Fitting a nanobody to a PAS domain

A protein surface that mixes charged and oily side chains poses an awkward problem: a binder must cover the oily patches while replacing the hydrogen bonds that polar groups lose with water. Our target, a PAS domain-containing protein from Euzebyales, offers such a surface. Structures and binding effects here are all computed, and none is measured.

Target sequence: MRSPRRGVGPRPLSLHERKMMSGASRPDGGGTAVVIVDRRWKVTHVSPRFTELLGWPPELVSGRSLADLAHPDDQGGFQAALHELDLLGFASLDCRVCHHTGGWWRLAGTMTGHQQLMTLLCEVQPQD

Starting nanobody: QVQLVESGGGLVQAGGSLRLACIASGRTFSISAMAWFRQAPGKEREFVAAINRLTGSTYYGESVKGRFTISRDNAKNTVYLQMNRLKPEDTAVYFCAAGDSFSGDVTSPSEYDFWGQGTQVTVSS

Co-folded model of the target and the binder:
């Protein structure tokens, strides 16, 4: 395998690199999603992969708190993440979120803040 | 913009059952939380039950846990309160409430922006 080098001339991406960049289907039924929220966890943007994996059309989650999709036992992680972000400049979130058709899916990732928004880069995968 | 109408109240003997319904109309797409509160004469409004319309998660007041069940029918914009094994202490006006978030303190009336007119439930000994 050639190991050059993002930013250099055109070379074929490896299978792994293509999967990482595209956010396409993974063997476990999961993938990478991006969610952008404000400080009250209100969703301002979800990547297309979020909708594909969790089934929520953007219009049904935009303006709603991401914590409203989360399992009741996982609510404390949202408060902890805000505190961690303020202290360290980044935070982790690991919670179960409800699929639009029912069932719990794991959402786990890293948050960073910019101005009044927080960007969550996360892995999403079925729990069952 | 959201109207809530309760129904199903009435007089019932202790040990009996009633089912309340709350129908929401208007701009309901943003409503995440629906709840039941009750108020007996001379008492503060008491939290009864809440449901997350998105996930189906429920929360119950301690005095009704195990006897009451909150449920939803999102296609009809309706929530129900099934009340079993009713006691005279359950006598109150029951209010439906709705809010745009479930993740706050769902037991607090301040989390709900919209309220119904209430329906009387009377449980005789």
């Amino acid at each position: 395998m050639r190991s050059p080098r993002r930013g250099v001339g055109p070379r074929p991406l490896s299978l792994h690199e293509r999967k990482m960049m595209s956010g396409a289907s993974r063997p476990d039924g999961g993938g990478t999603a991006v969610v952008i929220v404000d400080r009250r966890w209100k969703v301002t943007h979800v990547s297309p992969r979020f909708t594909e994996l969790l089934g929520w059309p953007p219009e049904l989650v935009s303006g709603r708190s991401l914590a409203d999709l989360a399992h009741p036992d996982d609510q404390g992680g949202f408060q902890a993440a805000l505190h961690e972000l303020d202290l360290l400049g980044f935070a982790s979130l690991d919670c179960r979120v409800c699929h639009h058709t029912g069932g719990w899916w794991r959402l786990a990732g890293t948050m960073t803040g910019h101005q009044q928004l927080m960007t969550l880069l996360c892995e999403v995968q079925p729990q069952d | 913009q959201v109207q809530l109408v309760e129904s199903g109240g009435g007089l019932v003997q202790a040990g009996g059952s009633l089912r309340l319904a709350c129908i929401a109309s208007g701009r309901t797409f943003s409503i995440s939380a629906m709840a039941w509160f009750r108020q007996a004469p001379g008492k503060e409004r008491e939290f009864v039950a809440a449901i997350n319309r998105l996930t189906g998660s429920t929360y119950y007041g301690e005095s009704v846990k195990g006897r009451f069940t909150i449920s939803r029918d999102n296609a009809k914009n309706t929530v129900y309160l099934q009340m079993n094994r009713l006691k005279p202490e359950d006598t109150a006006v029951y209010f439906c409430a709705a809010g745009d978030s479930f993740s706050g303190d769902v037991t607090s009336p301040s989390e709900y922006d919209f309220w119904g007119q209430g329906t009387q439930v009377t449980v005789s000994s």

Numbering runs sequentially along each chain. Mutations fall in the nanobody's binding loops, CDR1 to CDR3, and each candidate is built on and compared with the baseline, the best design so far. The starting nanobody has no reliable docked position.

Problem: What does Ser30Arg/Ser32Thr/Leu54Ile/Ser103Tyr do?

Solution: Computed binding goes up sharply, and this becomes the baseline. In CDR1, Arg30 hydrogen-bonds to the backbone of target Ser62, despite the like charge of target Arg64 nearby. Thr32 hydrogen-bonds to that arginine and touches target Asp68. CDR2's Ile54 nestles against target Trp56, Arg64 and Leu69. CDR3's Tyr103 rests on target Trp41 and Ala67, its backbone bonding to Asp68. The four mutations share the credit.

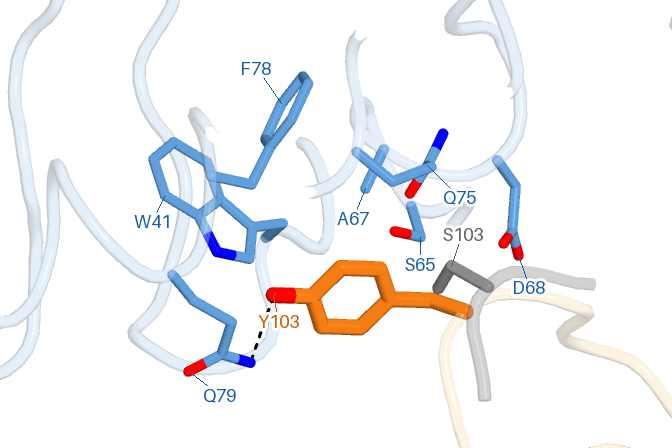
Ser103Tyr near target Trp41, Ala67 and Asp68, with the old side chain gray, the new one orange and target residues blue. The close-ups each come from a single predicted structure, whose polar contacts are dashed; the text counts only contacts that most of the models share.

Problem: How does Ile54Val/Tyr103His fare?

Solution: It is predicted to weaken binding. The shorter valine no longer reaches target Arg64. Histidine gains a hydrogen bond to target Gln75 but leaves Trp41, and binder Asp100 loses its salt bridge to target Lys42. The new bond apparently cannot repay these losses.

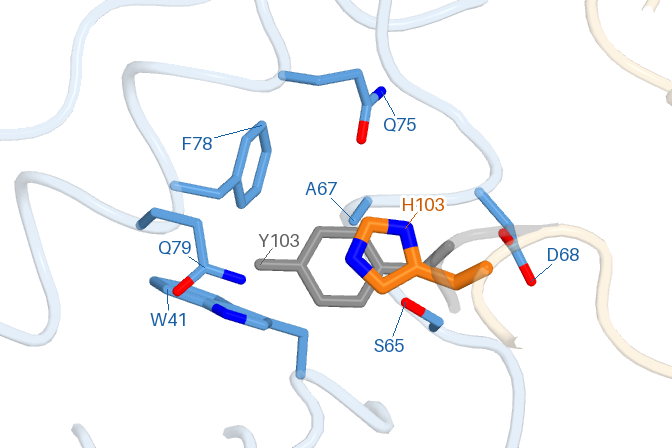
Tyr103His near target Trp41, Asp68 and Gln75.

Problem: What follows from Thr32Arg/Ile54Thr/Ser57Tyr/Tyr103Phe?

Solution: The modelled interface deteriorates badly, leaving no trustworthy pose. Arg32 could repel target Arg64, its predecessor's partner, while Thr54 brings a hydroxyl to a largely oily patch. Either is a plausible culprit among the four.

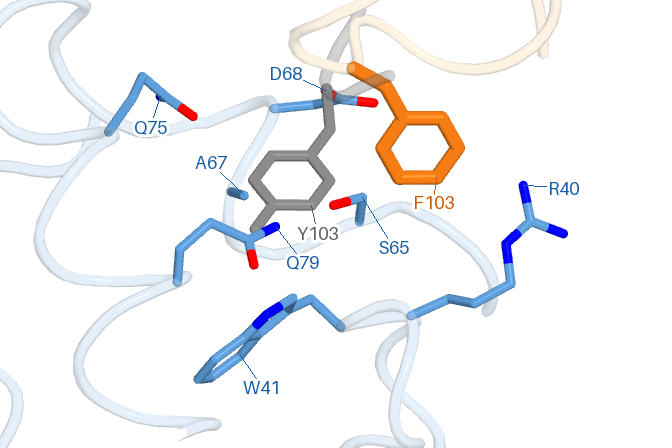
Tyr103Phe laid onto the baseline pose near target Trp41 and Ala67.

Problem: Does Thr55Pro/Ser57Leu suit CDR2?

Solution: This candidate is expected to be a much weaker binder, and its placement is uncertain. In the baseline, Thr55 lies against target Leu69 and Trp104, and Ser57 against target Pro72. Proline may distort the loop, or leucine may crowd it.

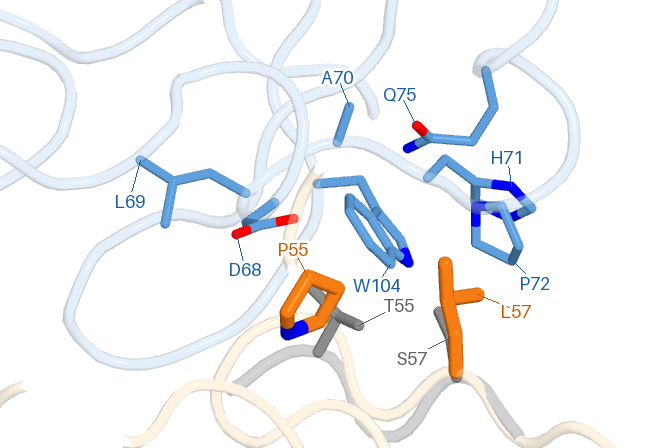
Thr55Pro/Ser57Leu laid onto the baseline pose near target Leu69, Pro72 and Trp104.

Problem: What about Arg30Trp/Ile54Ala/Ser57Asp/Tyr103Gln?

Solution: It underperforms heavily in silico, with no dependable docking. Replacing Arg30, Ile54 and Tyr103 together probably disturbs the footing of all three loops.

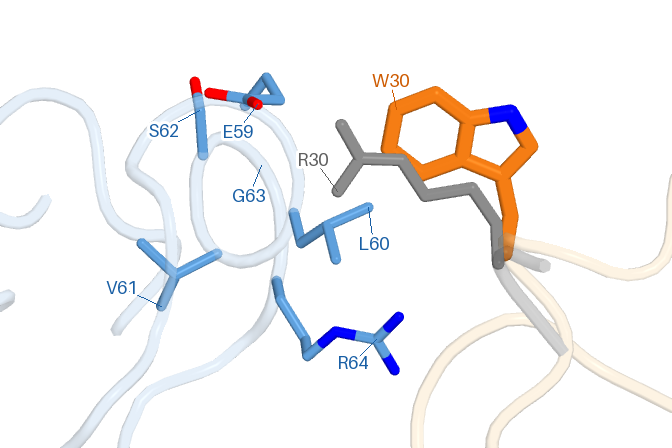
Arg30Trp laid onto the baseline pose near target Ser62 and Arg64.

Problem: How does CDR3 take Asp100Gly/Tyr103Glu?

Solution: Computed binding goes down. Gly100 gives up the salt bridge to target Lys42. Glu103 hydrogen-bonds to target Ser65, but leaves Trp41 and puts negative charge beside target Asp68, a likely penalty.

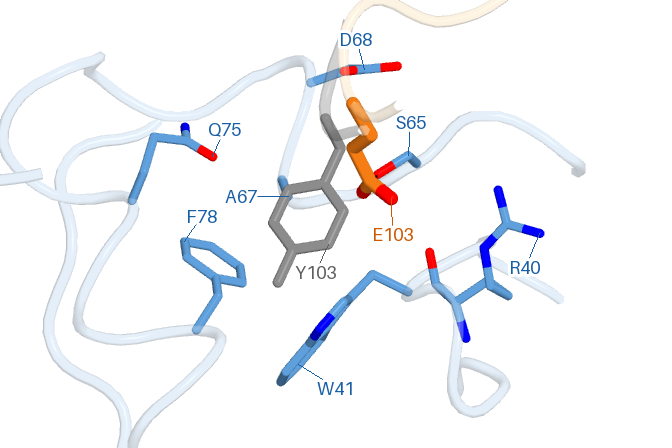
Tyr103Glu near target Trp41, Ser65 and Asp68.

Problem: What happens with Arg30Ser/Tyr103Phe?

Solution: It is predicted to weaken binding greatly, and no convincing pose emerges. Serine may be too short to reach target Ser62, while phenylalanine keeps the ring but lacks tyrosine's hydroxyl. Their effects cannot be separated.

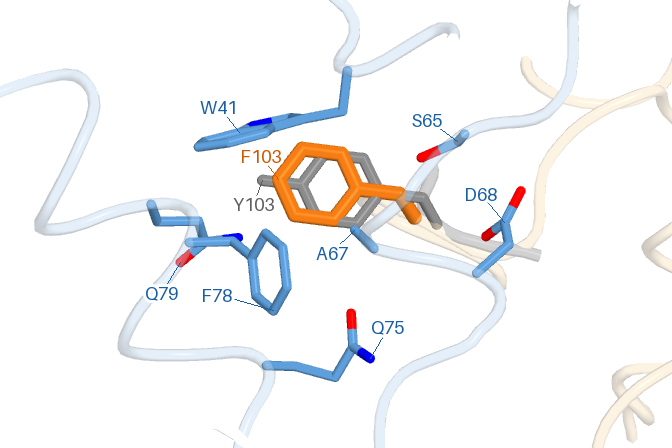
Tyr103Phe near target Trp41, Ala67 and Gln79.

Problem: Where does Ser57Gly/Asp100Tyr lead?

Solution: It is predicted to strengthen binding greatly and becomes the new baseline. Gly57 only grazes target Pro72, and Tyr100 trades the salt bridge to target Lys42 for a faint touch on Asp68. These contacts do not explain the gain, but the loops may settle differently: binder Tyr103 now also leans on target Arg40. In this model it hydrogen-bonds to target Trp41 and Gln79 as well.

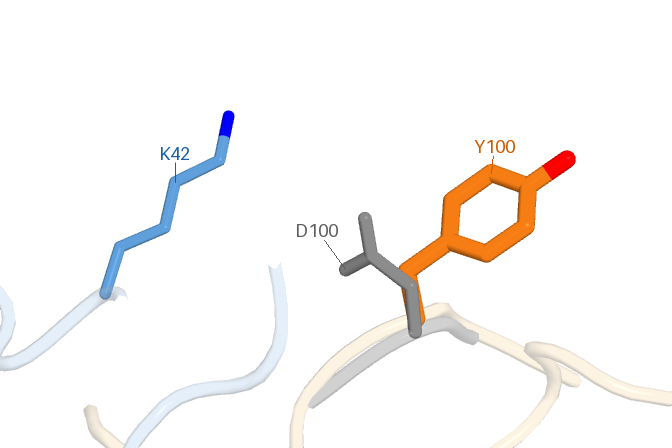
Asp100Tyr beside target Lys42.

Problem: What is the effect of Asn52Lys/Ile54Leu/Ser101Arg/Phe102Trp?

Solution: The modelled interface deteriorates steeply and cannot be placed reliably. In the baseline, CDR2's Asn52 bonds to the backbone of target Asp68, while CDR3's Ser101 and the backbone of Phe102 bond to the same residue. Larger side chains may not fit this cluster, even with a complementary charge.

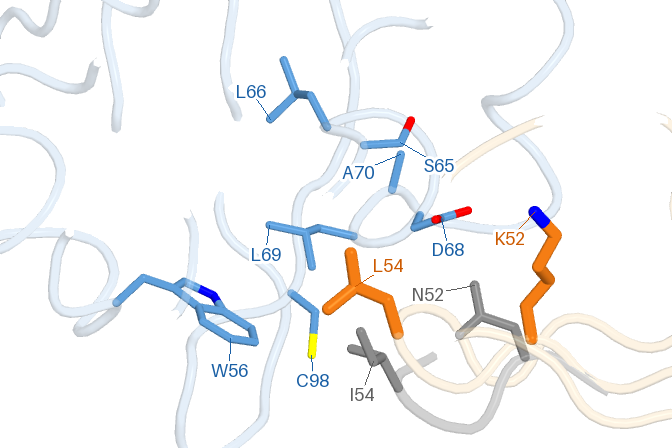
Ile54Leu/Asn52Lys laid onto the baseline pose near target Trp56, Asp68 and Leu69.

Problem: How does Arg30Asn/Tyr103Asn compare?

Solution: Computed binding falls a long way. Arg30 reaches the backbones of target Glu59 and Ser62, whereas Asn30 merely brushes Arg64. Asn103 keeps only its backbone bond to target Asp68, and binder Glu111 loses its salt bridge to target Arg40. Asparagine seems a poor stand-in for the reach and surface it replaces.

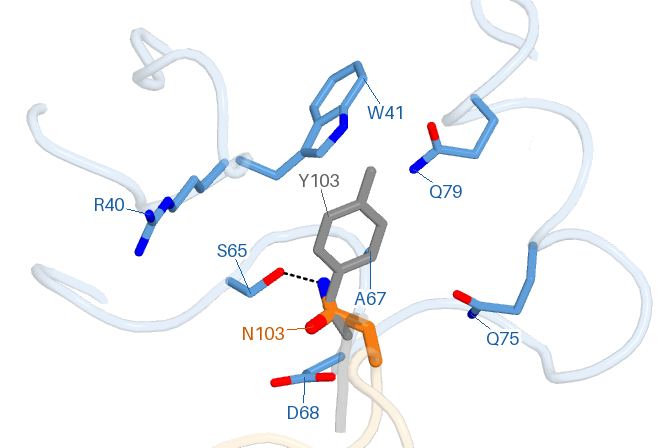
Tyr103Asn near target Arg40, Trp41 and Asp68.

Problem: What does Phe29Gly/Gly57Asp/Phe102Asn/Gly104Asn bring?

Solution: A far weaker binder is expected, with no credible pose. Glycine removes the CDR1 ring that covers target Leu60, and replacing two other glycines may restrict the shapes available to CDR2 and CDR3.

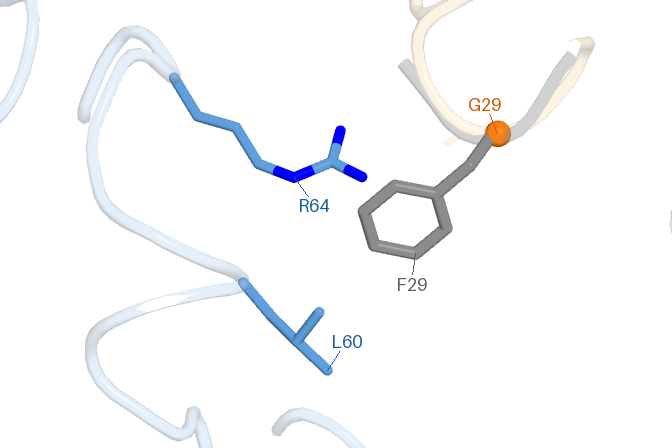
Phe29Gly laid onto the baseline pose near target Leu60 and Arg64.

Problem: What comes of Phe29Tyr/Ile54Met?

Solution: It underperforms by a wide margin in silico. Both new residues keep the same target partners, so local contacts do not explain the drop. Binder Tyr103 does lose its hold on target Arg40, suggesting that the whole nanobody shifts.

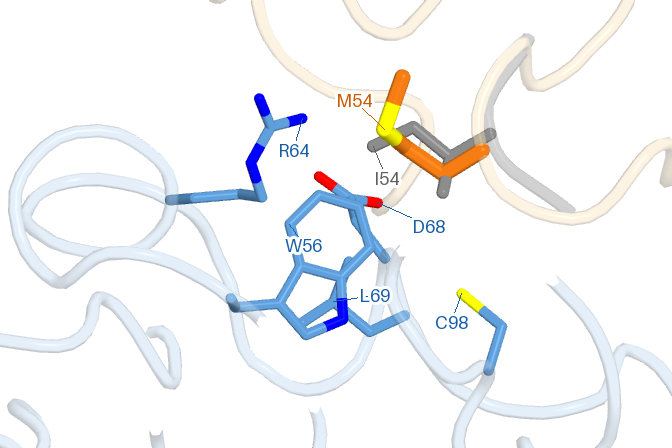
Ile54Met near target Trp56, Arg64 and Leu69.

Problem: How does Ile54Val/Tyr103Ile perform?

Solution: Computed binding goes down sharply. Val54 keeps target Trp56 but swaps Arg64 and Leu69 for Cys98. Ile103 loses target Arg40, Trp41 and Gln79, and binder Glu111's salt bridge disappears. Oiliness alone seems not to replace tyrosine's flat ring and hydroxyl.

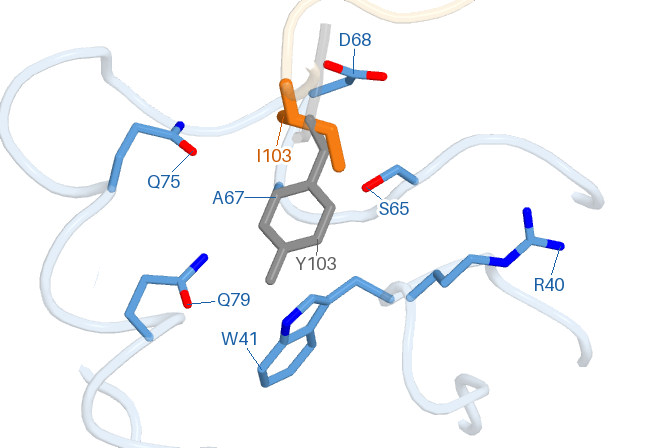
Tyr103Ile near target Trp41, Ala67 and Asp68.

Problem: What about Arg30Tyr/Asn52Arg/Tyr100Phe/Tyr103His?

Solution: It is predicted to weaken binding severely, leaving the docking unresolved. Tyr100 has little contact to lose, so suspicion falls on the other three positions, all hydrogen-bonded to the target in the baseline.

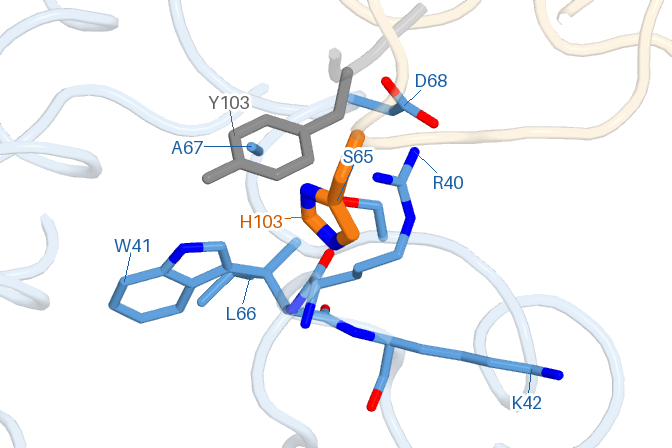
Tyr103His laid onto the baseline pose near target Arg40, Trp41 and Asp68.

Problem: What results from Arg30Ser/Gly57Thr/Ser101Gly/Tyr103Asn?

Solution: The modelled interface deteriorates drastically, with no firm placement. Gly101 lacks a hydroxyl to offer target Asp68, and the shorter residues at 30 and 103 probably give up further contacts.

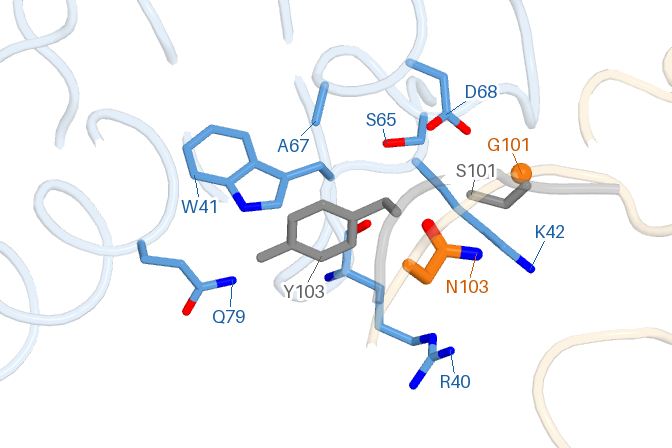
Tyr103Asn/Ser101Gly near target Trp41, Asp68 and Gln79.

Problem: Does Arg30Tyr/Phe102Trp change the picture?

Solution: It is expected to be a much weaker binder, without a reliable pose. Tyrosine may not reproduce arginine's bonds to the target backbone. Phe102 binds through its own backbone, so a bigger ring may add only crowding.

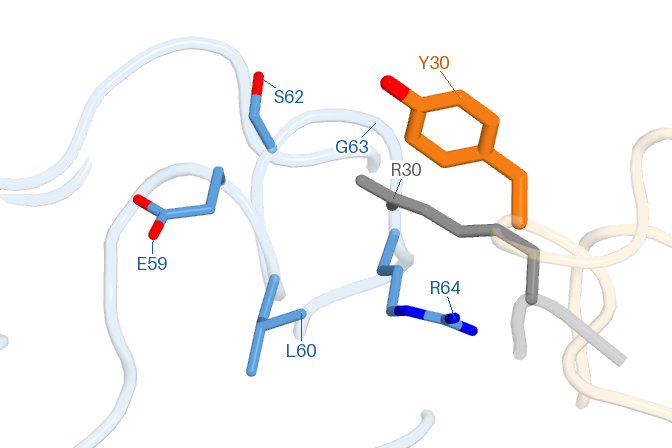
Arg30Tyr laid onto the baseline pose near target Glu59, Ser62 and Arg64.

The best design carries Ser30Arg/Ser32Thr/Leu54Ile/Ser57Gly/Asp100Tyr/Ser103Tyr. It far outperforms the start in silico, and its interface is modelled with confidence.

Final sequence: QVQLVESGGGLVQAGGSLRLACIASGRTFRITAMAWFRQAPGKEREFVAAINRITGGTYYGESVKGRFTISRDNAKNTVYLQMNRLKPEDTAVYFCAAGYSFYGDVTSPSEYDFWGQGTQVTVSS

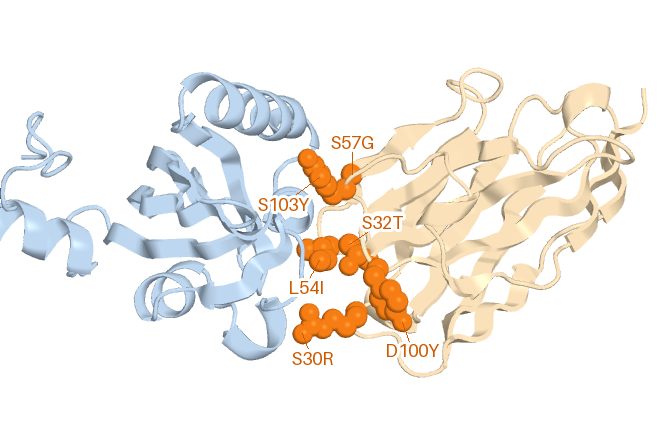
The final complex, with the target pale blue, the nanobody pale orange and side chains that differ from the start as orange spheres.

What does this target want? No mutation is tested alone, so these preferences are inferences. The predictions favor a binder that surrounds target Asp68 with hydrogen bonds, from compact Asn52 and Ser101 and the backbone at 102 and 103. They favor tyrosine at 103, combining ring contact and hydrogen bonding around target Arg40, Trp41, Ala67 and Gln79, with binder Glu111 pairing with Arg40.

In CDR1, they favor Phe29 over target Leu60, a long donor in Arg30 for the target backbone, and a small polar Thr32 beside target Arg64. In CDR2, they favor branched, oily Ile54 on target Trp56 and Leu69, with Thr55 against Leu69 and Trp104. Gly57 and Tyr100 are favored as a pair, despite little direct contact.

The predictions argue against replacing Arg30, Ile54 or Tyr103, even with close relatives, against enlarging position 57, and against bringing bulk or negative charge to the cluster around target Asp68.